A nanobody design against thiamine biosynthesis protein ThiS

The target was thiamine biosynthesis protein ThiS from the FCB group: MQIVVNGAARTVAAGQTVAELVTALQLEPRHVAVELNREVLPRSAYADQVLAEGDAIELVTLVGGG

The starting nanobody, numbered sequentially along the chain, was: QVQLVESGGGSVQAGGSLRLSCAASGSPLSSYITAWFRQAPGKGREGVAVIVSGPHTTDAVKGRFTISQDNAKNTLYLQMNSLKPEDTAMYYCAAKEREPGSPVRLGDGSFDYWGQGTQVTVSS

Predicted complex (target, then binder):
């Protein structure tokens, strides 16, 4: 299925979570913030949030990890 | 090109509040990713808060500072509550152009437009 990450299309597996996406992008959850469909997604929700077709994800690095 | 001018800094006792303003001209702020940074004496300039689609704050100020933006007034705000002496710094308004496909990083090297800063001093 297709999602949009930082404005670019990305193919992900059905049932993939936001936590798994962050790991696949080689990011540390404590160093990033996530917006799902223009709303802040709290870090405690990453493991339970399943990605859906057409979801818009914005990843924001808040500290000097890249 | 956008020009940014900060105001609202000053001296305040610990536990107090201040609201910083950043007036923008030349371009609408809604076209940019906007942020507040701060630089304490002898330290590097660090990010404090950013608006992408919604507001985000660093852990150092979470629950105490709120970033907001009034697009009709073309002004970015930082509401600073429960101020501590370690919040003493020069505070800067910053902006960068939105670039599809580019990750957003709250680092001073990632932002292109800067104000001259407004001083915040928190005494114990």
């Amino acid at each position: 299925m297709q999602i949009v990450v930082n404005g670019a299309a990305r193919t992900v597996a059905a049932g993939q979570t936001v936590a798994e996406l962050v790991t696949a992008l080689q990011l540390e959850p404590r160093h990033v913030a996530v917006e799902l469909n223009r709303e802040v997604l709290p870090r405690s929700a990453y493991a339970d949030q399943v990605l859906a077709e057409g979801d818009a994800i914005e990843l924001v690095t808040l500290v000097g990890g890249g | 090109q956008v020009q940014l001018v900060e105001s609202g800094g000053g001296s305040v006792q610990a536990g107090g509040s201040l609201r910083l303003s950043c007036a923008a001209s030349g371009s609408p702020l809604s076209s940019y990713i906007t942020a507040w940074f701060r630089q304490a004496p002898g330290k590097g300039r660090e990010g404090v808060a950013v608006i992408v689609s919604g507001p985000h704050t660093t852990d150092a100020v979470k629950g105490r500072f709120t970033i907001s933006q009034d697009n009709a007034k073309n002004t970015l705000y930082l509401q600073m509550n429960s101020l501590k002496p370690e919040d003493t710094a020069m505070y800067y308004c910053a902006a960068k152009e939105r670039e599809p496909g580019s990750p957003v990083r709250l680092g001073d090297g990632s932002f292109d437009y800067w104000g001259q800063g407004t001083q915040v001093t928190v005494s114990s």

Nothing here was measured; every structure and every effect on binding was a computed prediction.

Step 1. With arginine in place of the binder's Glu97, affinity was predicted to hold steady. Neither side chain at this CDR3 position kept contact with the target, which probably explained why reversing the charge mattered so little. The starting design remained the baseline.

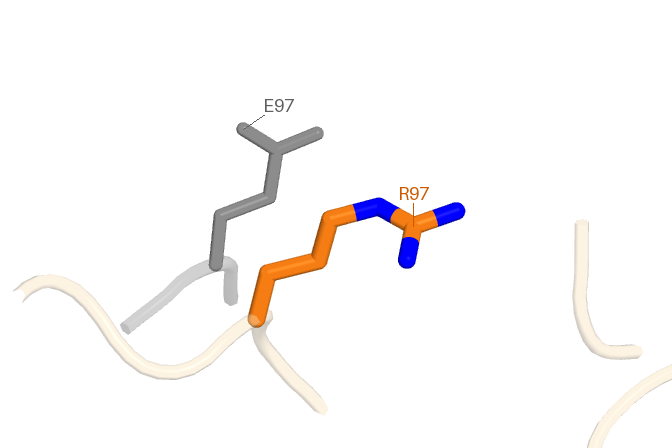
Arginine in place of Glu97, with the old side chain gray and the new one orange; target residues, blue in these close-ups, were too distant to be drawn. Throughout, dashed lines are the polar contacts of just the one model drawn; the text follows the consensus of the predictions, so the two can differ.

Step 2. With leucine in place of Pro100 in CDR3, predicted binding was maintained. The proline had only grazed the target's Asn6, whereas leucine rested against its loop neighbor Gly7, and the binder's Pro103 now met target Leu59. These contacts brought no clear benefit, and the substitution was dropped.

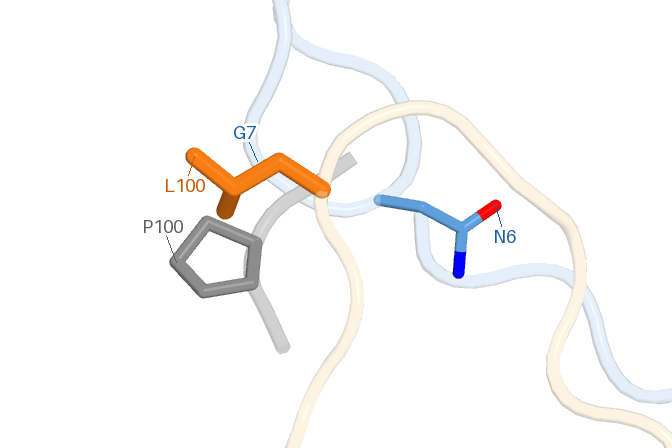
Leucine in place of Pro100, beside target Asn6 and Gly7.

Step 3. The variant with glycine in place of Ser53 and alanine in place of Pro100 was predicted to bind worse. In CDR2, Ser53 had hydrogen-bonded to target Glu35 through both backbone and side chain and had lain against target Arg38. The variant could not be placed reliably. Removing that side chain and loosening both loops may have hurt, but the substitutions were not tested separately, and neither was kept.

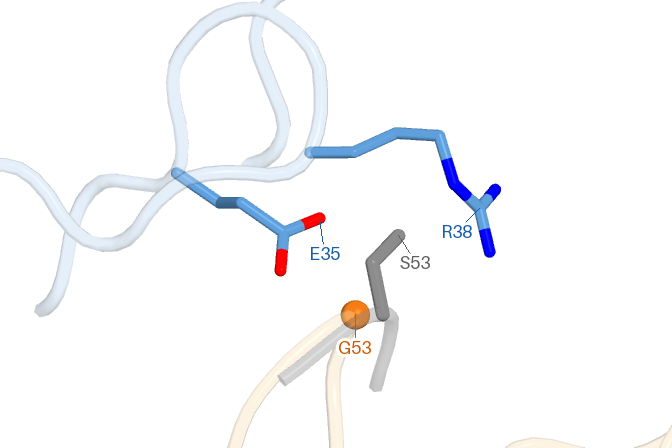
Glycine in place of Ser53, with target Glu35 and Arg38.

Step 4. Judged against the baseline, leucine in place of Ser53 and tyrosine in place of Ser102 left predicted binding about the same. Leu53 gave up the side-chain hydrogen bond to target Glu35, kept the backbone one, and lay against target Glu35, Arg38 and Glu58. Ser102 had hardly reached the target, but Tyr102 hydrogen-bonded to its Asn6 and Glu58 and covered its Val60. The binder's Val50 and Thr58 took over from Leu106 against target Leu62. The added contacts gave no net gain, so the baseline stood.

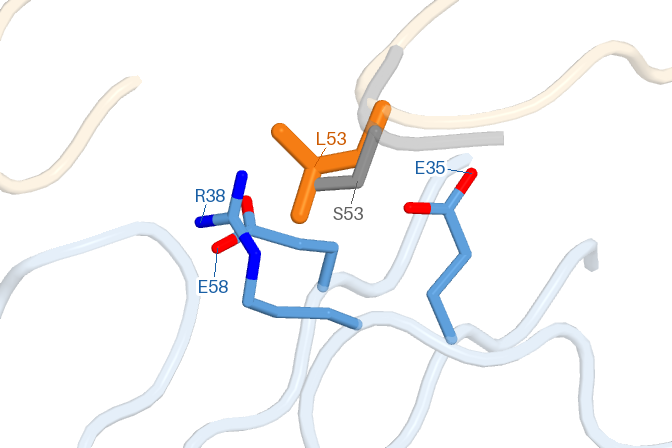
Leucine in place of Ser53, near target Glu35, Arg38 and Glu58.

Step 5. Arginine in place of Leu106 seemed, in the prediction, to hurt binding. This CDR3 leucine had paired its backbone with Thr61 on a target strand and set its side chain against target Leu62. The variant had no trustworthy pose, plausibly because a charged group suited that hydrophobic contact poorly. Leucine stayed.

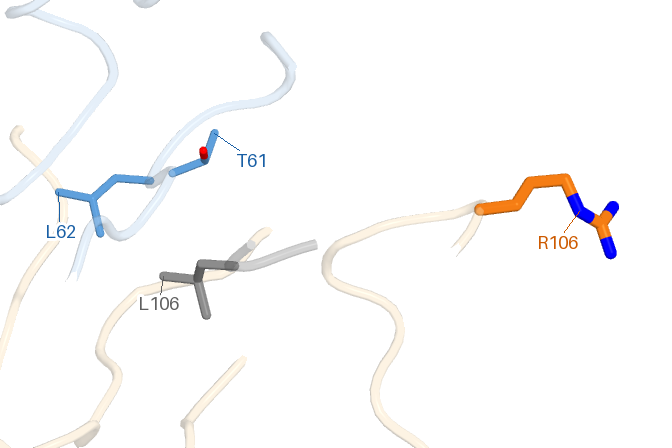
Arginine in place of Leu106, laid onto the earlier design's pose beside target Thr61 and Leu62.

Step 6. With isoleucine in place of Ser102 and proline in place of Arg105, affinity was expected to fall. Ser102 had brushed target Asn6 and Glu58, while Arg105 had leaned on target Thr61. No dependable pose emerged. Proline may have distorted the backbone between the binder's Val104 and Leu106, both hydrogen-bonded to Thr61, although isoleucine could also have contributed. Both were discarded.

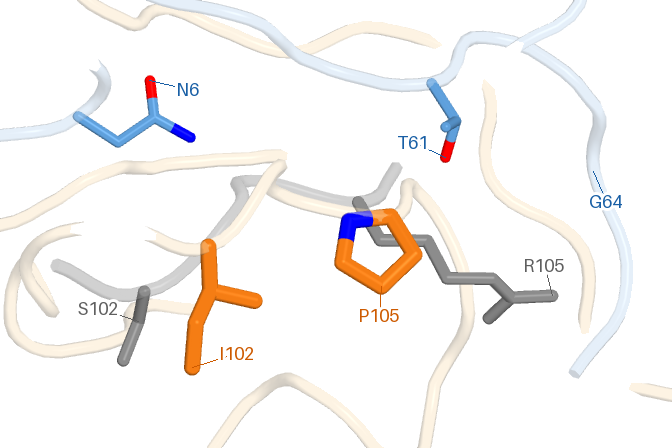
Isoleucine in place of Ser102 and proline in place of Arg105, with target Asn6, Thr61 and Gly64.

Step 7. With arginine in place of Ser53 and leucine in place of Gly54, predicted binding was greatly enhanced. Both CDR2 positions kept their backbone hydrogen bonds to target Glu35. Arg53 lost serine's side-chain bond but formed a salt bridge with target Glu58, despite approaching the like-charged target Arg38. Where glycine had offered no side chain, Leu54 spread over target Glu35 and the loop of Arg38, Glu39 and Val40, presumably burying their nonpolar portions. The binder's Pro103 also settled against target Leu27 and Leu59. This step could not divide the credit, and the pair became the new baseline.

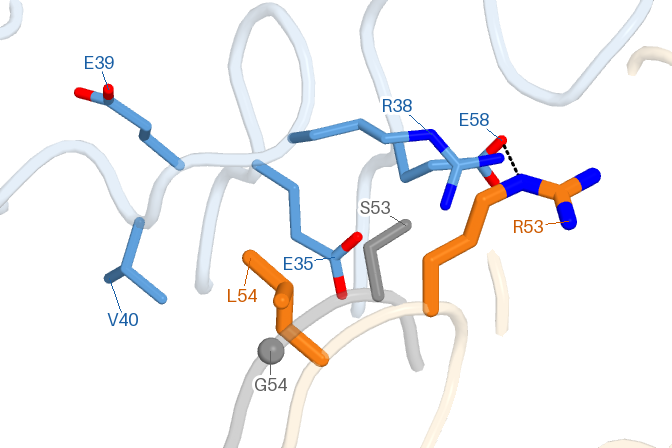
Arginine in place of Ser53 and leucine in place of Gly54, with target Glu35, Arg38, Glu39, Val40 and Glu58.

Step 8. The variant with threonine in place of Val52 and isoleucine in place of Pro103 was expected to bind about equally. Thr52 in CDR2 kept valine's contact with target Val60 and traded one with Glu58 for a hydrogen bond to Glu35. Ile103 met target Leu27 and Leu59, as proline had. The binder's Ser102 gained a hydrogen bond to target Asn6, while Val104 lost its backbone pairing with target Leu59. These exchanges apparently balanced, and neither substitution was adopted.

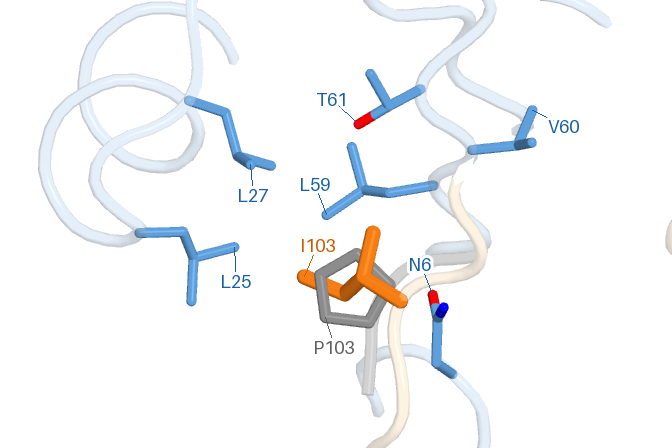
Isoleucine in place of Pro103, with target residues including Leu25, Leu27 and Leu59.

Step 9. Relative to the baseline, methionine in place of Pro55 diminished predicted binding. Neither residue held a contact with the target, so contacts did not explain the loss. Proline may have shaped the CDR2 loop between Leu54 and His56, and it was retained.

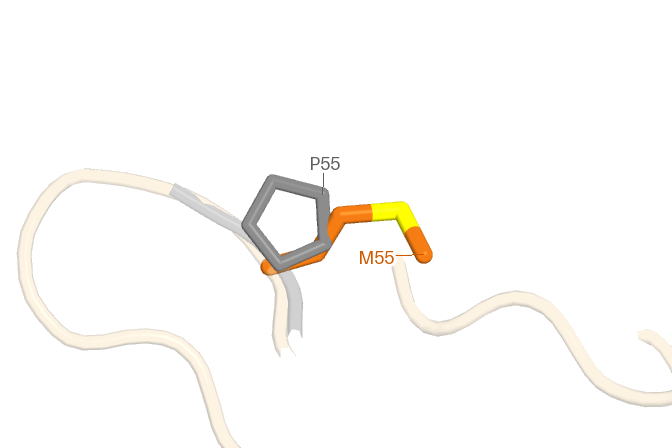
Methionine in place of Pro55, with no target residue near enough to be drawn.

Step 10. Leucine in place of the binder's Asp59, together with isoleucine in place of Pro100, appeared to hurt predicted binding severely. Asp59 in CDR2 had only skimmed target Arg43, and Pro100 the target's Asn6 to Ala8. The variant could not be docked with confidence. Such faint contacts did not account for so large a loss, and both substitutions were dropped.

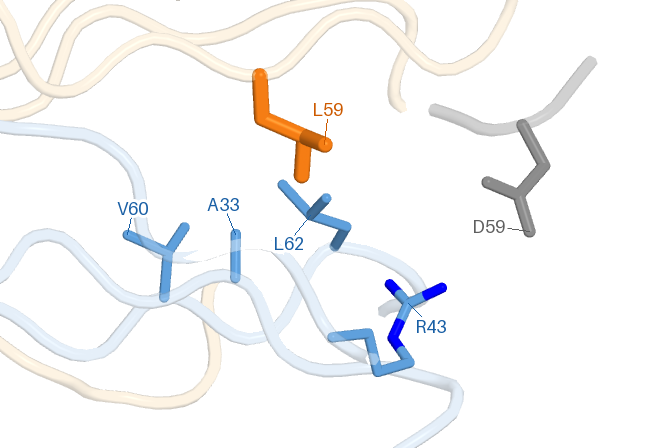
Leucine in place of binder Asp59, laid onto the earlier design's pose with target Ala33, Arg43, Val60 and Leu62.

Step 11. With asparagine in place of Leu54, affinity was predicted to fall sharply. Asn54 kept the backbone bond to target Glu35 and added hydrogen bonds to that residue and to the backbone of target Arg38. It still touched target Val40 but no longer lay against Arg38 or Glu39. This single substitution suggested that leucine's nonpolar cover was worth more than extra hydrogen bonds, which must repay the cost of shedding water. Leu54 stayed.

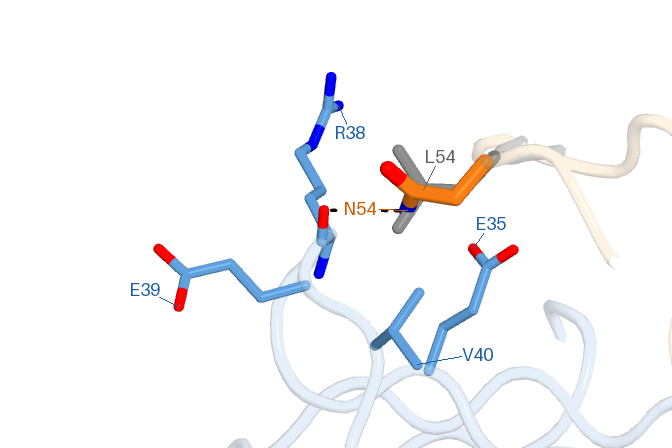
Asparagine in place of Leu54, with target Glu35, Arg38, Glu39 and Val40.

Step 12. With isoleucine in place of Arg53 and serine in place of Pro100, modelled binding was maintained. Ile53 kept the backbone bond to target Glu35 and the contact with Glu58, losing both the salt bridge and the like-charge approach to target Arg38. Ser100, like proline, scarcely reached the target. The salt bridge therefore looked dispensable, perhaps because repulsion had offset it. The baseline was unchanged.

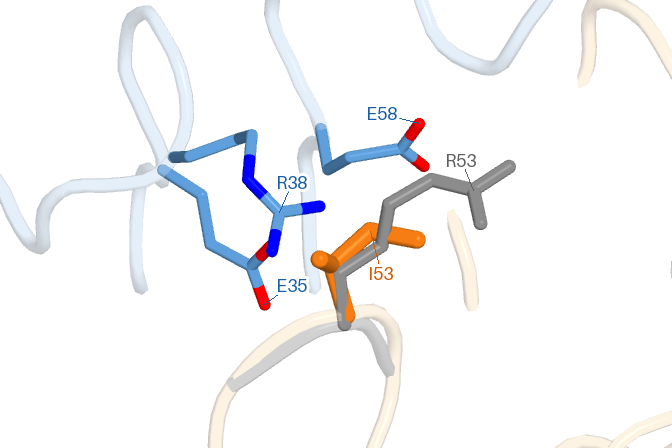
Isoleucine in place of Arg53, near target Glu35, Arg38 and Glu58.

Step 13. The variant with aspartate in place of Glu99 was predicted to bind better. Both acidic residues merely brushed target Asn6, so the contacts offered no explanation, though the shorter side chain may have favored a useful CDR3 conformation. Asp99 joined Arg53 and Leu54 in the baseline.

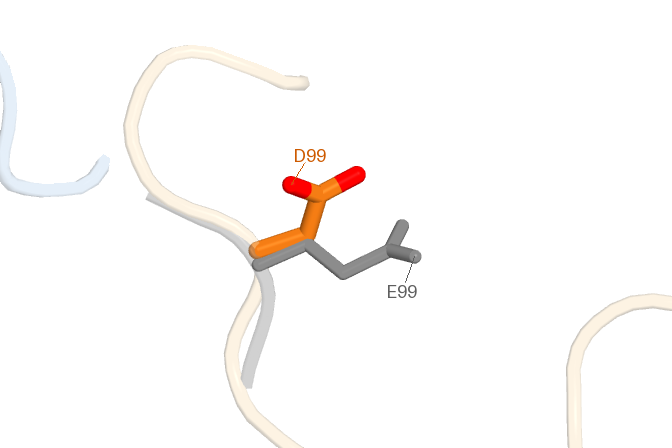
Aspartate in place of Glu99, with no target residue close enough to be drawn.

Step 14. Judged against this baseline, lysine in place of Leu54 and leucine in place of Gly101 greatly diminished predicted binding. Lys54 preserved leucine's contacts and added a salt bridge to target Glu39. Leu101 lost the backbone hydrogen bond that glycine had made with target Asn6. The binder's His56 also left target Val60 and Leu62, and Pro103 left target Leu27. Either burying a charge or crowding CDR3 could have been responsible, and neither substitution was kept.

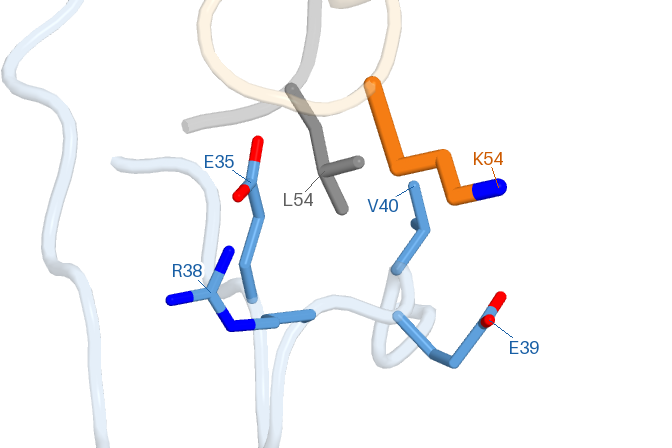
Lysine in place of Leu54, with target Glu35, Arg38, Glu39 and Val40.

Step 15. Serine in place of Gly107 seemed neutral for predicted binding. This CDR3 position, just past Leu106, made no lasting target contact with either residue and apparently had room for a small side chain. Glycine remained.

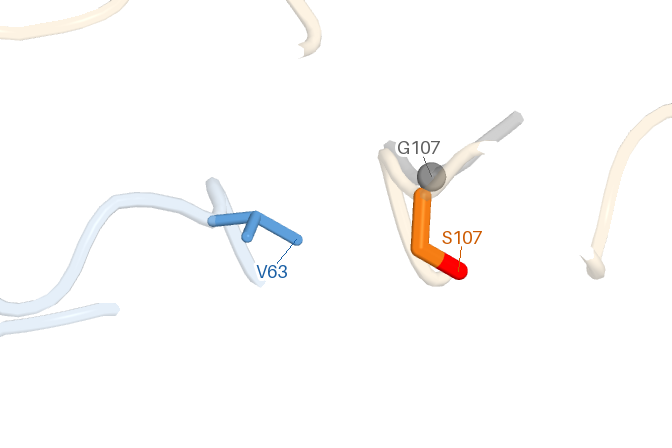
Serine in place of Gly107, near target Val63.

Step 16. With arginine in place of Glu97, now on the current baseline, affinity was again expected to hold steady. The position still lay clear of the target. The binder's His56 lost contact with target Val60 at no evident cost, and the substitution was not adopted.

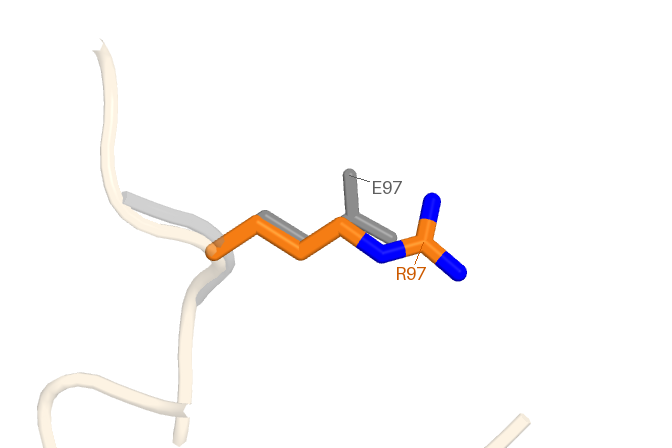
Arginine in place of Glu97, with no target residue within drawing distance.

Step 17. With tyrosine in place of Val52 and glutamine in place of Gly101, predicted binding was greatly reduced. Tyr52 kept valine's contacts with target Glu58 and Val60, reached Glu35 and hydrogen-bonded to Asn6. Gln101 lost the backbone bond to target Asn6. Although the binder's Asp59 gained a salt bridge with target Arg43, His56 and Pro103 lost the same contacts as in step 14. That repetition pointed toward the loss of Gly101, without clearing the bulky tyrosine. Both were dropped.

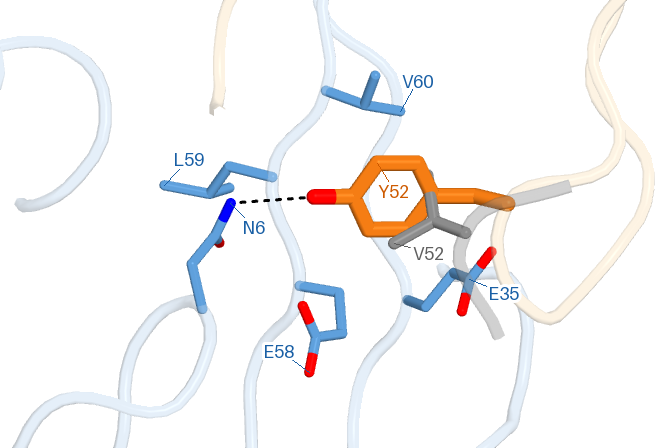
Tyrosine in place of Val52, with target Asn6, Glu35, Glu58, Leu59 and Val60.

The best design carried Arg53, Leu54 and Asp99. It was predicted to bind far better than the starting nanobody, with moderate confidence in its modelled interface.

Its sequence was: QVQLVESGGGSVQAGGSLRLSCAASGSPLSSYITAWFRQAPGKGREGVAVIVRLPHTTDAVKGRFTISQDNAKNTLYLQMNSLKPEDTAMYYCAAKERDPGSPVRLGDGSFDYWGQGTQVTVSS

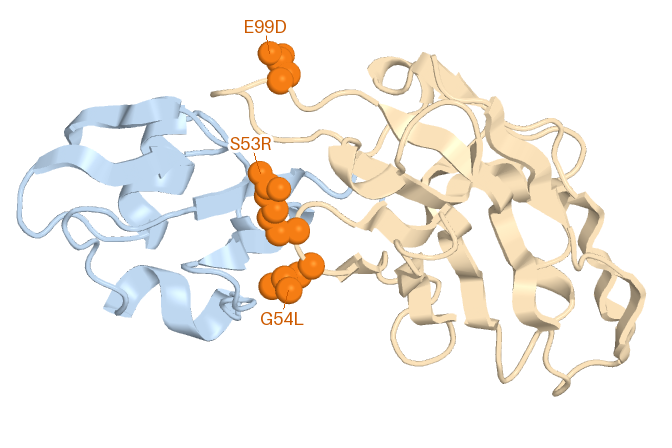
The final complex, with the target pale blue, the binder pale orange and the side chains that differ from the start as orange spheres.

The predictions favored a binder that held target Glu35 through CDR2, using the backbone at positions 53 and 54 and the side chain of His56. Position 54 did best with leucine covering the target's Arg38 to Val40 loop. Position 53 accepted arginine or an aliphatic side chain against target Glu58. Compact valine or threonine suited position 52, over target Val60, and proline was preferred at 55.

In CDR3, the predictions favored the backbones of Val104 and Leu106 pairing with the target strand at Leu59 and Thr61, with nonpolar side chains at 103, 104 and 106 meeting target Leu27, Leu59, Val60 and Leu62. They also favored glycine at 101, bonded to target Asn6, and, for unclear reasons, aspartate at 99.

The clearest things to avoid were asparagine at 54, methionine at 55 and arginine at 106. Glycine at 53, lysine at 54, tyrosine at 52, leucine at 59, proline at 105 and larger residues at 101 were suspect, though tested only in pairs. Added hydrogen bonds and salt bridges were a poor guide to predicted affinity.